# A minibinder against adenosylmethionine decarboxylase

The target is adenosylmethionine decarboxylase from Alphaproteobacteria.

Target sequence: MQTNASHGEWAGLHLLIDFWDADNTDSLELCSAALRAAAEACGSTLLDLSIRKYGELGGVSGVGLLAESHISIHTWSEYRRASCDVYVCGQCDPYMCVPVLKKLFNTDRMKLTEIKRMLEFKA

Starting binder: GKSLKEIAKEILEEVEENIDEFEEEVEELGEEIEDYASLKKDVARAKKFRKEFLEDIEKMPPEEALMDARIFSHIIRIALKLVKRRRQ

Modelled complex:
């Protein structure tokens, strides 16, 4: 496989995405559907999805194993909040997951932090 | 041709049909399944989202309206597929 030379200083892109005033934080089915849609949107193959709902008032915790890395969500239904992370390598674009997750949680109150991984090591 | 907002509205009209089908599949699973109440709540949420989205679409930038409509449609179609699998 030929890699893009634009990755010369880093090899993975990690997005940490927090949502406030989030809807659907207690929906196993909609969260599952959205994680599958997000994997497709970023150009990755979803190899496995492990997702659970905790208690009547609890949230959803889900982790999707991707051919290129992973995507996860953890929600607090009582506070209408969600914490997500998307880590991808190669040719995938993790930013394509953002509008999918944003539509699932139906909120504009979002914070995104980008972390470039596998940067040149500095002792 | 059609504007991006006209396309988005057409997608939302098709989504209504998918939500109606989703509701029918939930009713065919029946009240006795463990998460029937949760699935009924998801149907109600999907209907509310579509209605609010349609009301807001004229105020949205055209490219965002189309992108969001496609995303919403995709999520609903996947949710419908997952519910249909429950009968197997």
């Amino acid at each position: 496989m030929q890699t893009n030379a634009s990755h010369g200083e880093w090899a993975g892109l990690h997005l940490l995405i927090d949502f406030w005033d989030a809807d659907n934080t207690d929906s196993l089915e909609l969260c599952s559907a959205a994680l599958r849609a997000a994997a497709e949107a970023c150009g990755s193959t979803l190899l496995d999805l492990s997702i659970r709902k905790y208690g009547e008032l609890g949230g959803v915790s889900g982790v999707g194993l991707l051919a290129e890395s992973h995507i996860s969500i953890h929600t607090w239904s009582e506070y209408r909040r969600a914490s997500c992370d998307v880590y991808v390598c190669g040719q995938c674009d993790p930013y394509m997951c953002v509008p999918v997750l944003k539509k699932l949680f139906n909120t504009d109150r979002m914070k995104l932090t980008e972390i470039k991984r596998m940067l040149e090591f500095k002792a | 041709g059609k504007s991006l907002k006209e396309i988005a509205k057409e997608i939302l009209e098709e989504v209504e049909e998918n939500i109606d089908e989703f509701e029918e599949e939930v009713e065919e699973l029946g009240e006795e399944i463990e998460d029937y109440a949760s699935l009924k709540k998801d149907v109600a949420r999907a209907k509310k989202f579509r209605k609010e989205f349609l009301e807001d679409i004229e105020k949205m930038p055209p490219e965002e309206a189309l992108m969001d409509a496609r995303i919403f449609s995709h999520i609903i179609r996947i949710a419908l597929k997952l519910v249909k699998r429950r009968r197997q």

Every structure and binding outcome here is a prediction from a modeled interface, not a measurement.

## Along the binder's third helix

We began with two binder swaps, I71K and R86Y, which the calculation strongly disfavored. I71 had rested against the target's P99, V100 and K103, while R86 formed a salt bridge with target E29. The candidate had no reliable pose, and we could not separate the two effects.

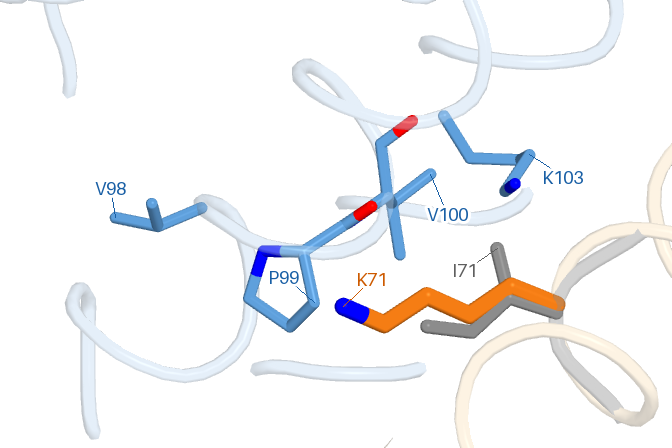
I71K overlaid on the earlier pose near target P99, V100 and K103, with the old side chain gray, the new one orange and target residues blue. Dashes in these pictures mark polar contacts in a single prediction; the text counts only contacts that most of the models share.

A79V was strongly favored. Alanine had only grazed the target's L30 and A33, whereas valine packed against its E29. The extra methyl groups probably filled spare room beside that helix. This became the best design so far.

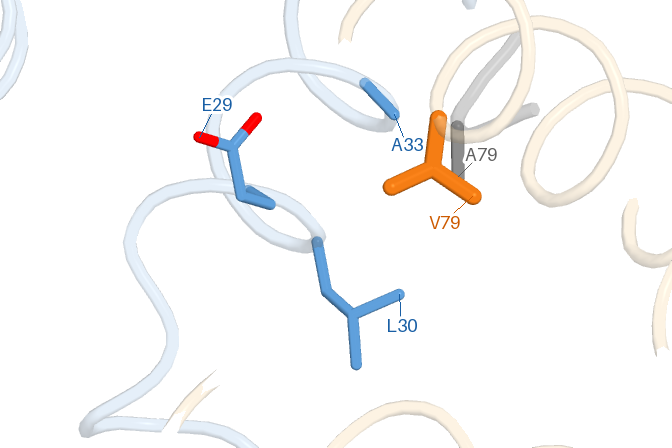
A79V beside target E29, L30 and A33.

Next came I71Y with L82F, heavily disfavored by the calculation. I71 had sat on the target's P99 patch, and L82 had brushed target E29, S32, A33 and R36. No dependable pose emerged, perhaps because one or both rings were too bulky.

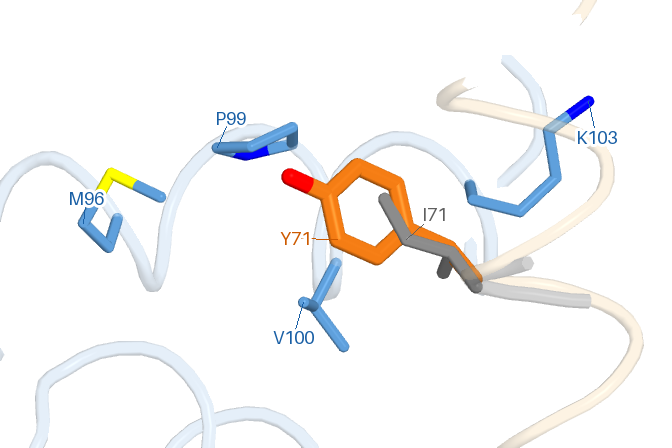
I71Y near target M96, P99, V100 and K103.

The calculation favored I78E. Glutamate kept isoleucine's packing on target A33 and R36, gave up A37, and approached the like-charged E40, hardly an obvious gain. But the binder's I75 now reached target V100 and K103, and its L82 packed on S32, suggesting better seating of the helix. We carried this swap forward.

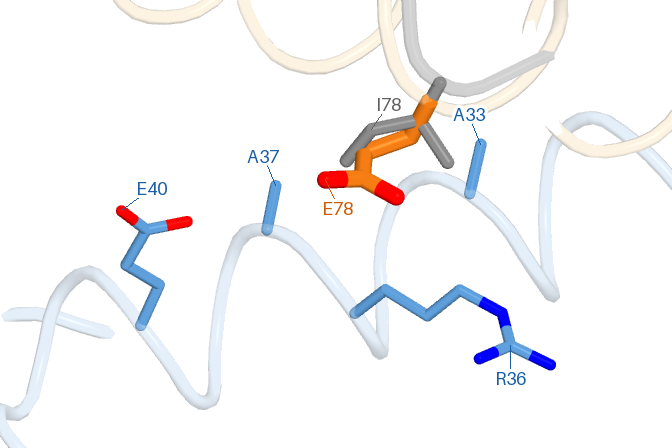
I78E among target A33, R36, A37 and E40.

V79R was sharply disfavored. Valine had packed against target E29, and you might have expected arginine to pair with that acid. Instead, the model found no convincing pose. A long, charged chain may not have fitted there.

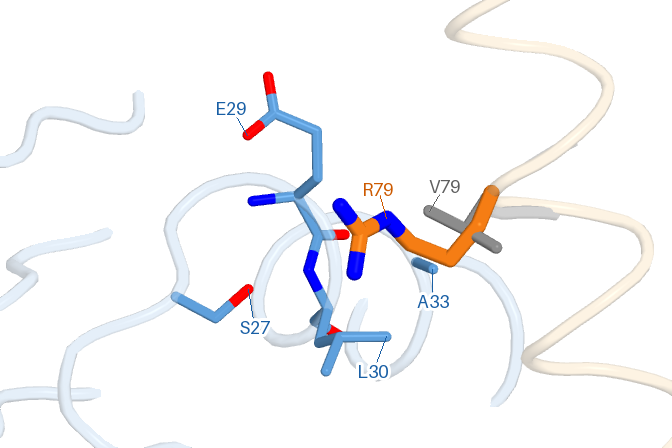
V79R overlaid on the earlier pose near target S27, E29, L30 and A33.

H74F was disfavored too. Phenylalanine still lay against target A37 and E40, but could not make histidine's hydrogen bond to E40. The binder's I75 also lost contact with target A34. The polar ring apparently offered something that packing alone did not.

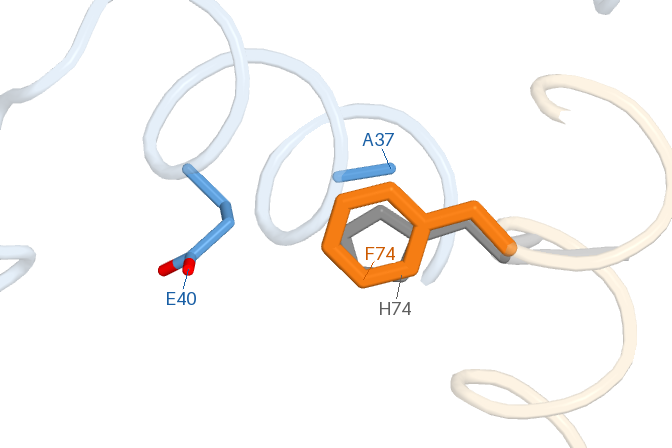
H74F beside target A37 and E40.

## The second helix and the target's S27 loop

With D42A, the calculation strongly disfavored the candidate. Alanine kept the contact with target L30 but lost aspartate's hydrogen bond to S27. The binder's R86 also lost its salt bridge to target E29. Removing a like charge near E29, and gaining a hydrogen bond to it from binder S38, evidently did not compensate.

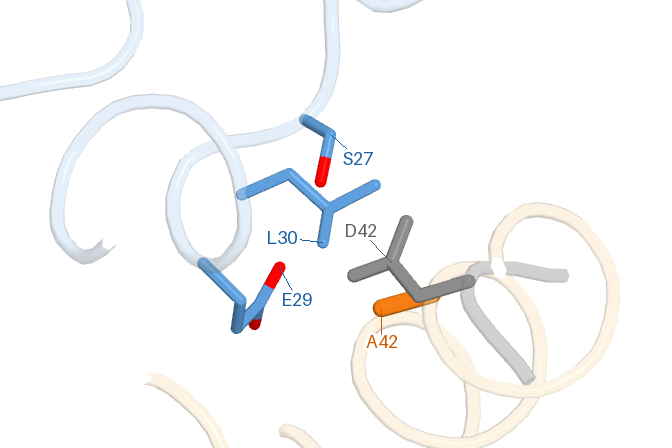
D42A near target S27, E29 and L30.

## The target's P99 patch and R36 edge

I71F was disfavored by a wide margin. Phenylalanine retained isoleucine's contacts with target P99 and V100 but lost K103, while binder I75 picked up target L104. Being hydrophobic was seemingly not enough; shape mattered too.

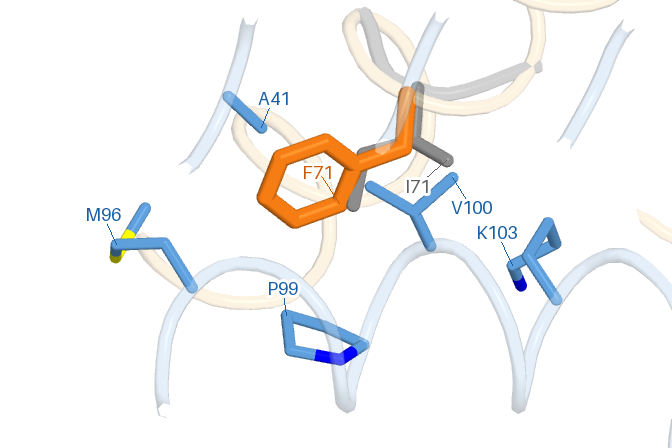
I71F near target P99, V100 and K103.

R85M made essentially no difference to the calculation. Arginine had sat near the target's like-charged R36, and methionine made no lasting contact. That repulsion was probably minor, and the best design so far kept R85.

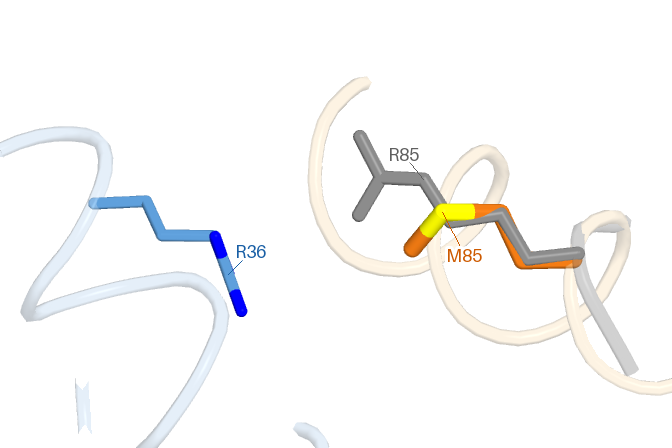
R85M near target R36.

The calculation strongly disfavored I71R. Isoleucine's packing on target P99, V100 and K103 gave way to no credible pose. A positive charge plausibly suited neither the nonpolar patch nor the neighboring lysine.

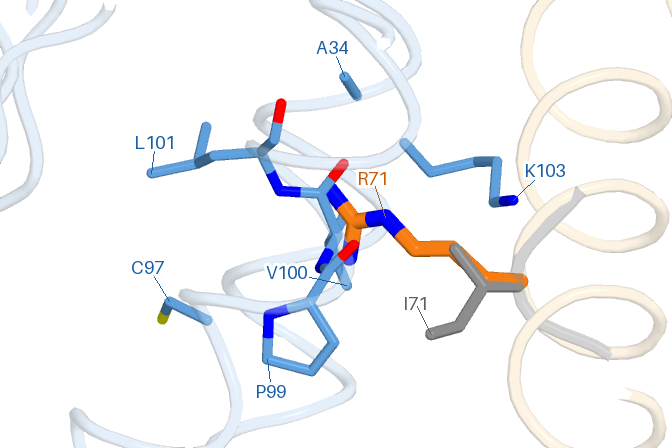
I71R overlaid on the earlier pose near target P99, V100 and K103.

## Around the target's E29 and its helix

L39M was neither favored nor disfavored. Methionine, in the binder's second helix, leaned on target E29 just as leucine had. Either nonpolar chain seemed adequate, and L39 stayed.

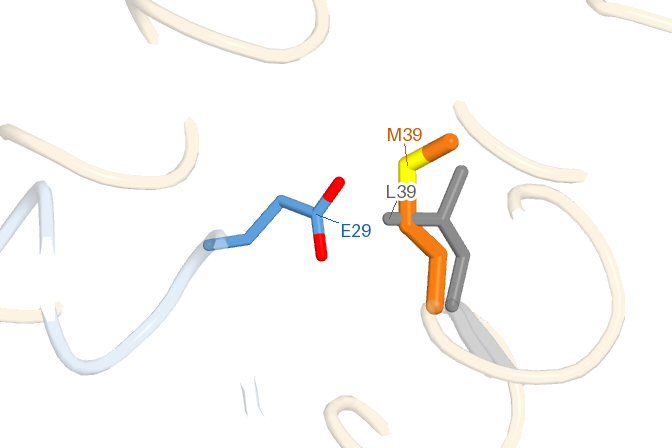
L39M beside target E29.

Together, R45T and V79R were heavily disfavored. R45 had hydrogen-bonded to target N24 and formed a salt bridge with D26, while V79 packed on E29. No reliable pose remained. Since V79R alone had done the same, we learned little about threonine.

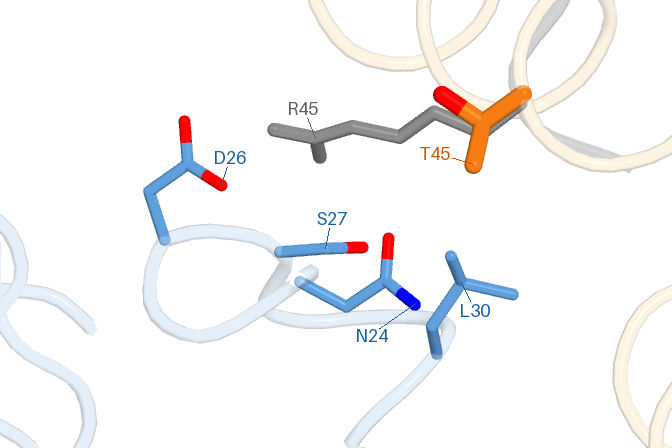
R45T overlaid on the earlier pose near target N24, D26, S27 and L30.

I75L with V79F was also strongly disfavored. Leucine kept target A34 but traded V100 and K103 for A33 and L104. Phenylalanine added target L30 to valine's E29 contact. Binder V83 reached E29, while binder E78 lost its packing on R36. The helix may have been displaced, though neither swap could be singled out.

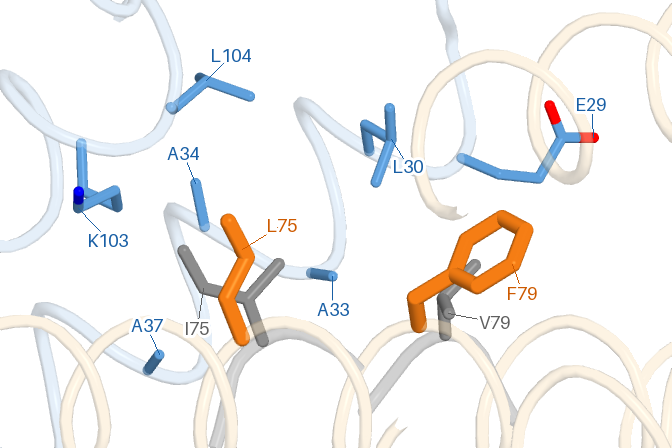
I75L and V79F near target E29, L30, A33, A34, K103 and L104.

The calculation came down hard against D35K with H74W. Lysine removed a like charge near target E29, in a binder loop, but found no stable partner. Tryptophan preserved histidine's packing and hydrogen bond to target E40, and added A41. These contacts did not explain the outcome.

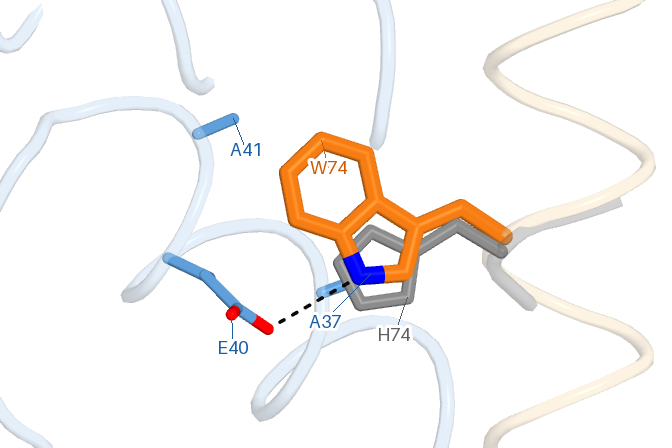
H74W beside target A37, E40 and A41.

## The target's K103 region and other contacts across both helices

D68K with L82M was strongly disfavored. D68 had formed a salt bridge with target K103, and L82 had packed on target S32, A33 and R36. The candidate had no trustworthy pose. Reversing the charge opposite K103 was a plausible cause, but methionine could have contributed.

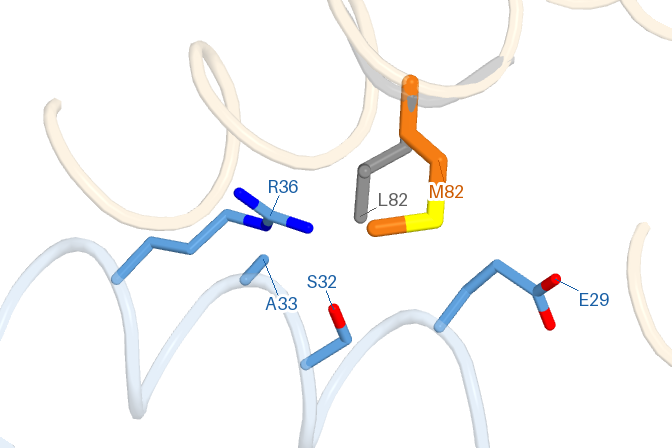
L82M overlaid on the earlier pose near target E29, S32, A33 and R36.

For D42G, the calculation again strongly disfavored the change. Aspartate had bonded to target S27 and touched L30; glycine yielded no dependable pose. Like alanine, it lacked the hydrogen-bonding side chain, and it may also have loosened the binder's helix.

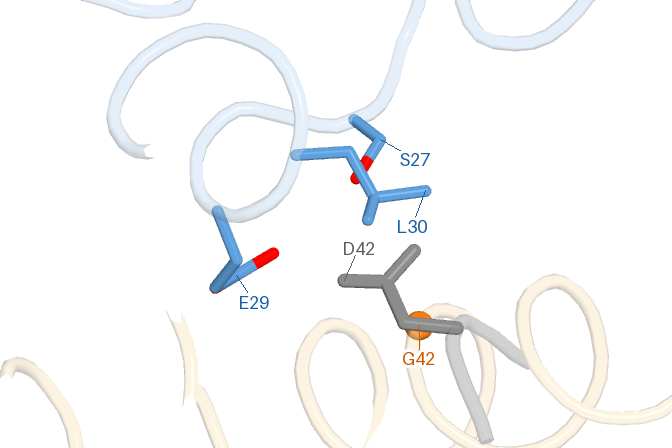
D42G near target S27, E29 and L30.

F49L with I71V was favored. Leucine, in the second helix, kept target N106 but released K103, while valine preserved all of isoleucine's contacts. New links appeared: a salt bridge from binder K48 to target D23, a hydrogen bond from binder E52 to N106, and packing of binder F72 on K103. The smaller side chains may jointly have allowed a closer approach. Both entered the best design so far.

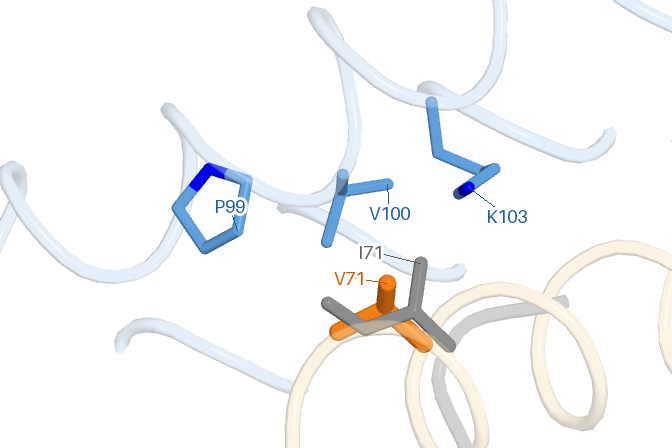
I71V beside target P99, V100 and K103.

The calculation favored F53A with M67K. F53, in the second helix, had packed on target K103, which alanine only skimmed. M67, in the third, had touched target P99, whereas lysine made no consistent contact. Binder D68 also lost its packing on K103, though the salt bridge survived. These losses left the gain unexplained, and both swaps were kept.

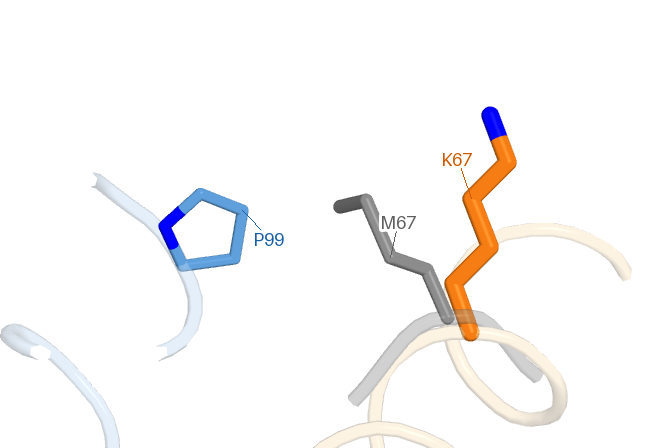
M67K near target P99.

L49K with H74I was disfavored. Lysine added a hydrogen bond to leucine's contact with target N106, but pressed against the like-charged K103. Isoleucine kept target A37 and lost histidine's bond to E40. Binder R45 and E52 also lost their hydrogen bonds to target N24 and N106, respectively. Either swap could have been responsible.

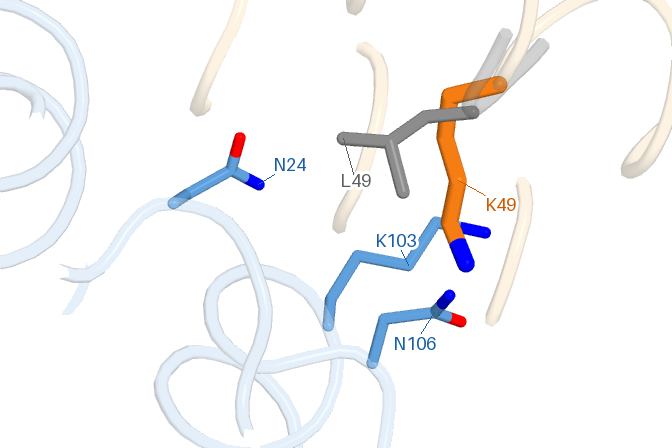
L49K near target N24, K103 and N106.

## The whole interface

The best design overall carried F49L, F53A, M67K, I71V, I78E and A79V. It had a confidently modeled interface and was strongly favored over the start.

Final binder: GKSLKEIAKEILEEVEENIDEFEEEVEELGEEIEDYASLKKDVARAKKLRKEALEDIEKMPPEEALKDARVFSHIIREVLKLVKRRRQ

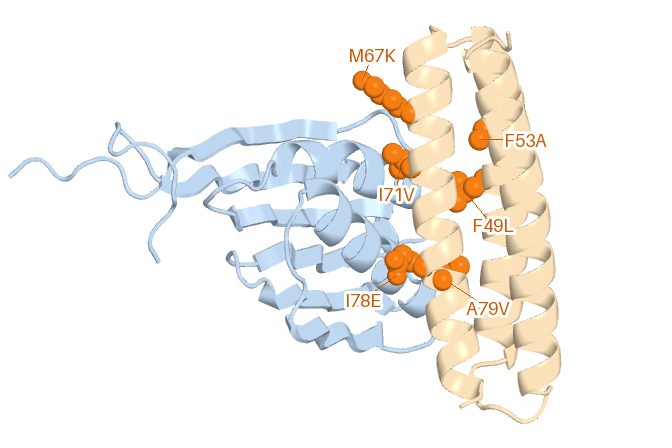
The final complex, with the target pale blue, the binder pale orange and side chains changed from the start as orange spheres.

So what did this target want? The predictions favored compact, branched, nonpolar side chains on the binder's third helix: valine or isoleucine at 71 against target P99, V100 and K103, and valine at 79 against E29, L30 and A33. Binder I75 and L82 completed that face, and glutamate was preferred to isoleucine at 78.

Around this packing, the predictions favored keeping binder D42 bonded to target S27 and H74 bonded to target E40. The best model also paired binder K41 and R45 with target D26, K48 with D23, D68 with K103, and R86 with E29, although none of those was tested alone. Smaller residues at binder 49 and 53 were favored, but only in paired swaps, while 39 and 85 tolerated methionine.

The predictions argued against aromatic or positively charged residues at binder 71, arginine at 79, stripping the side chain from D42, and replacing H74 with a purely nonpolar residue.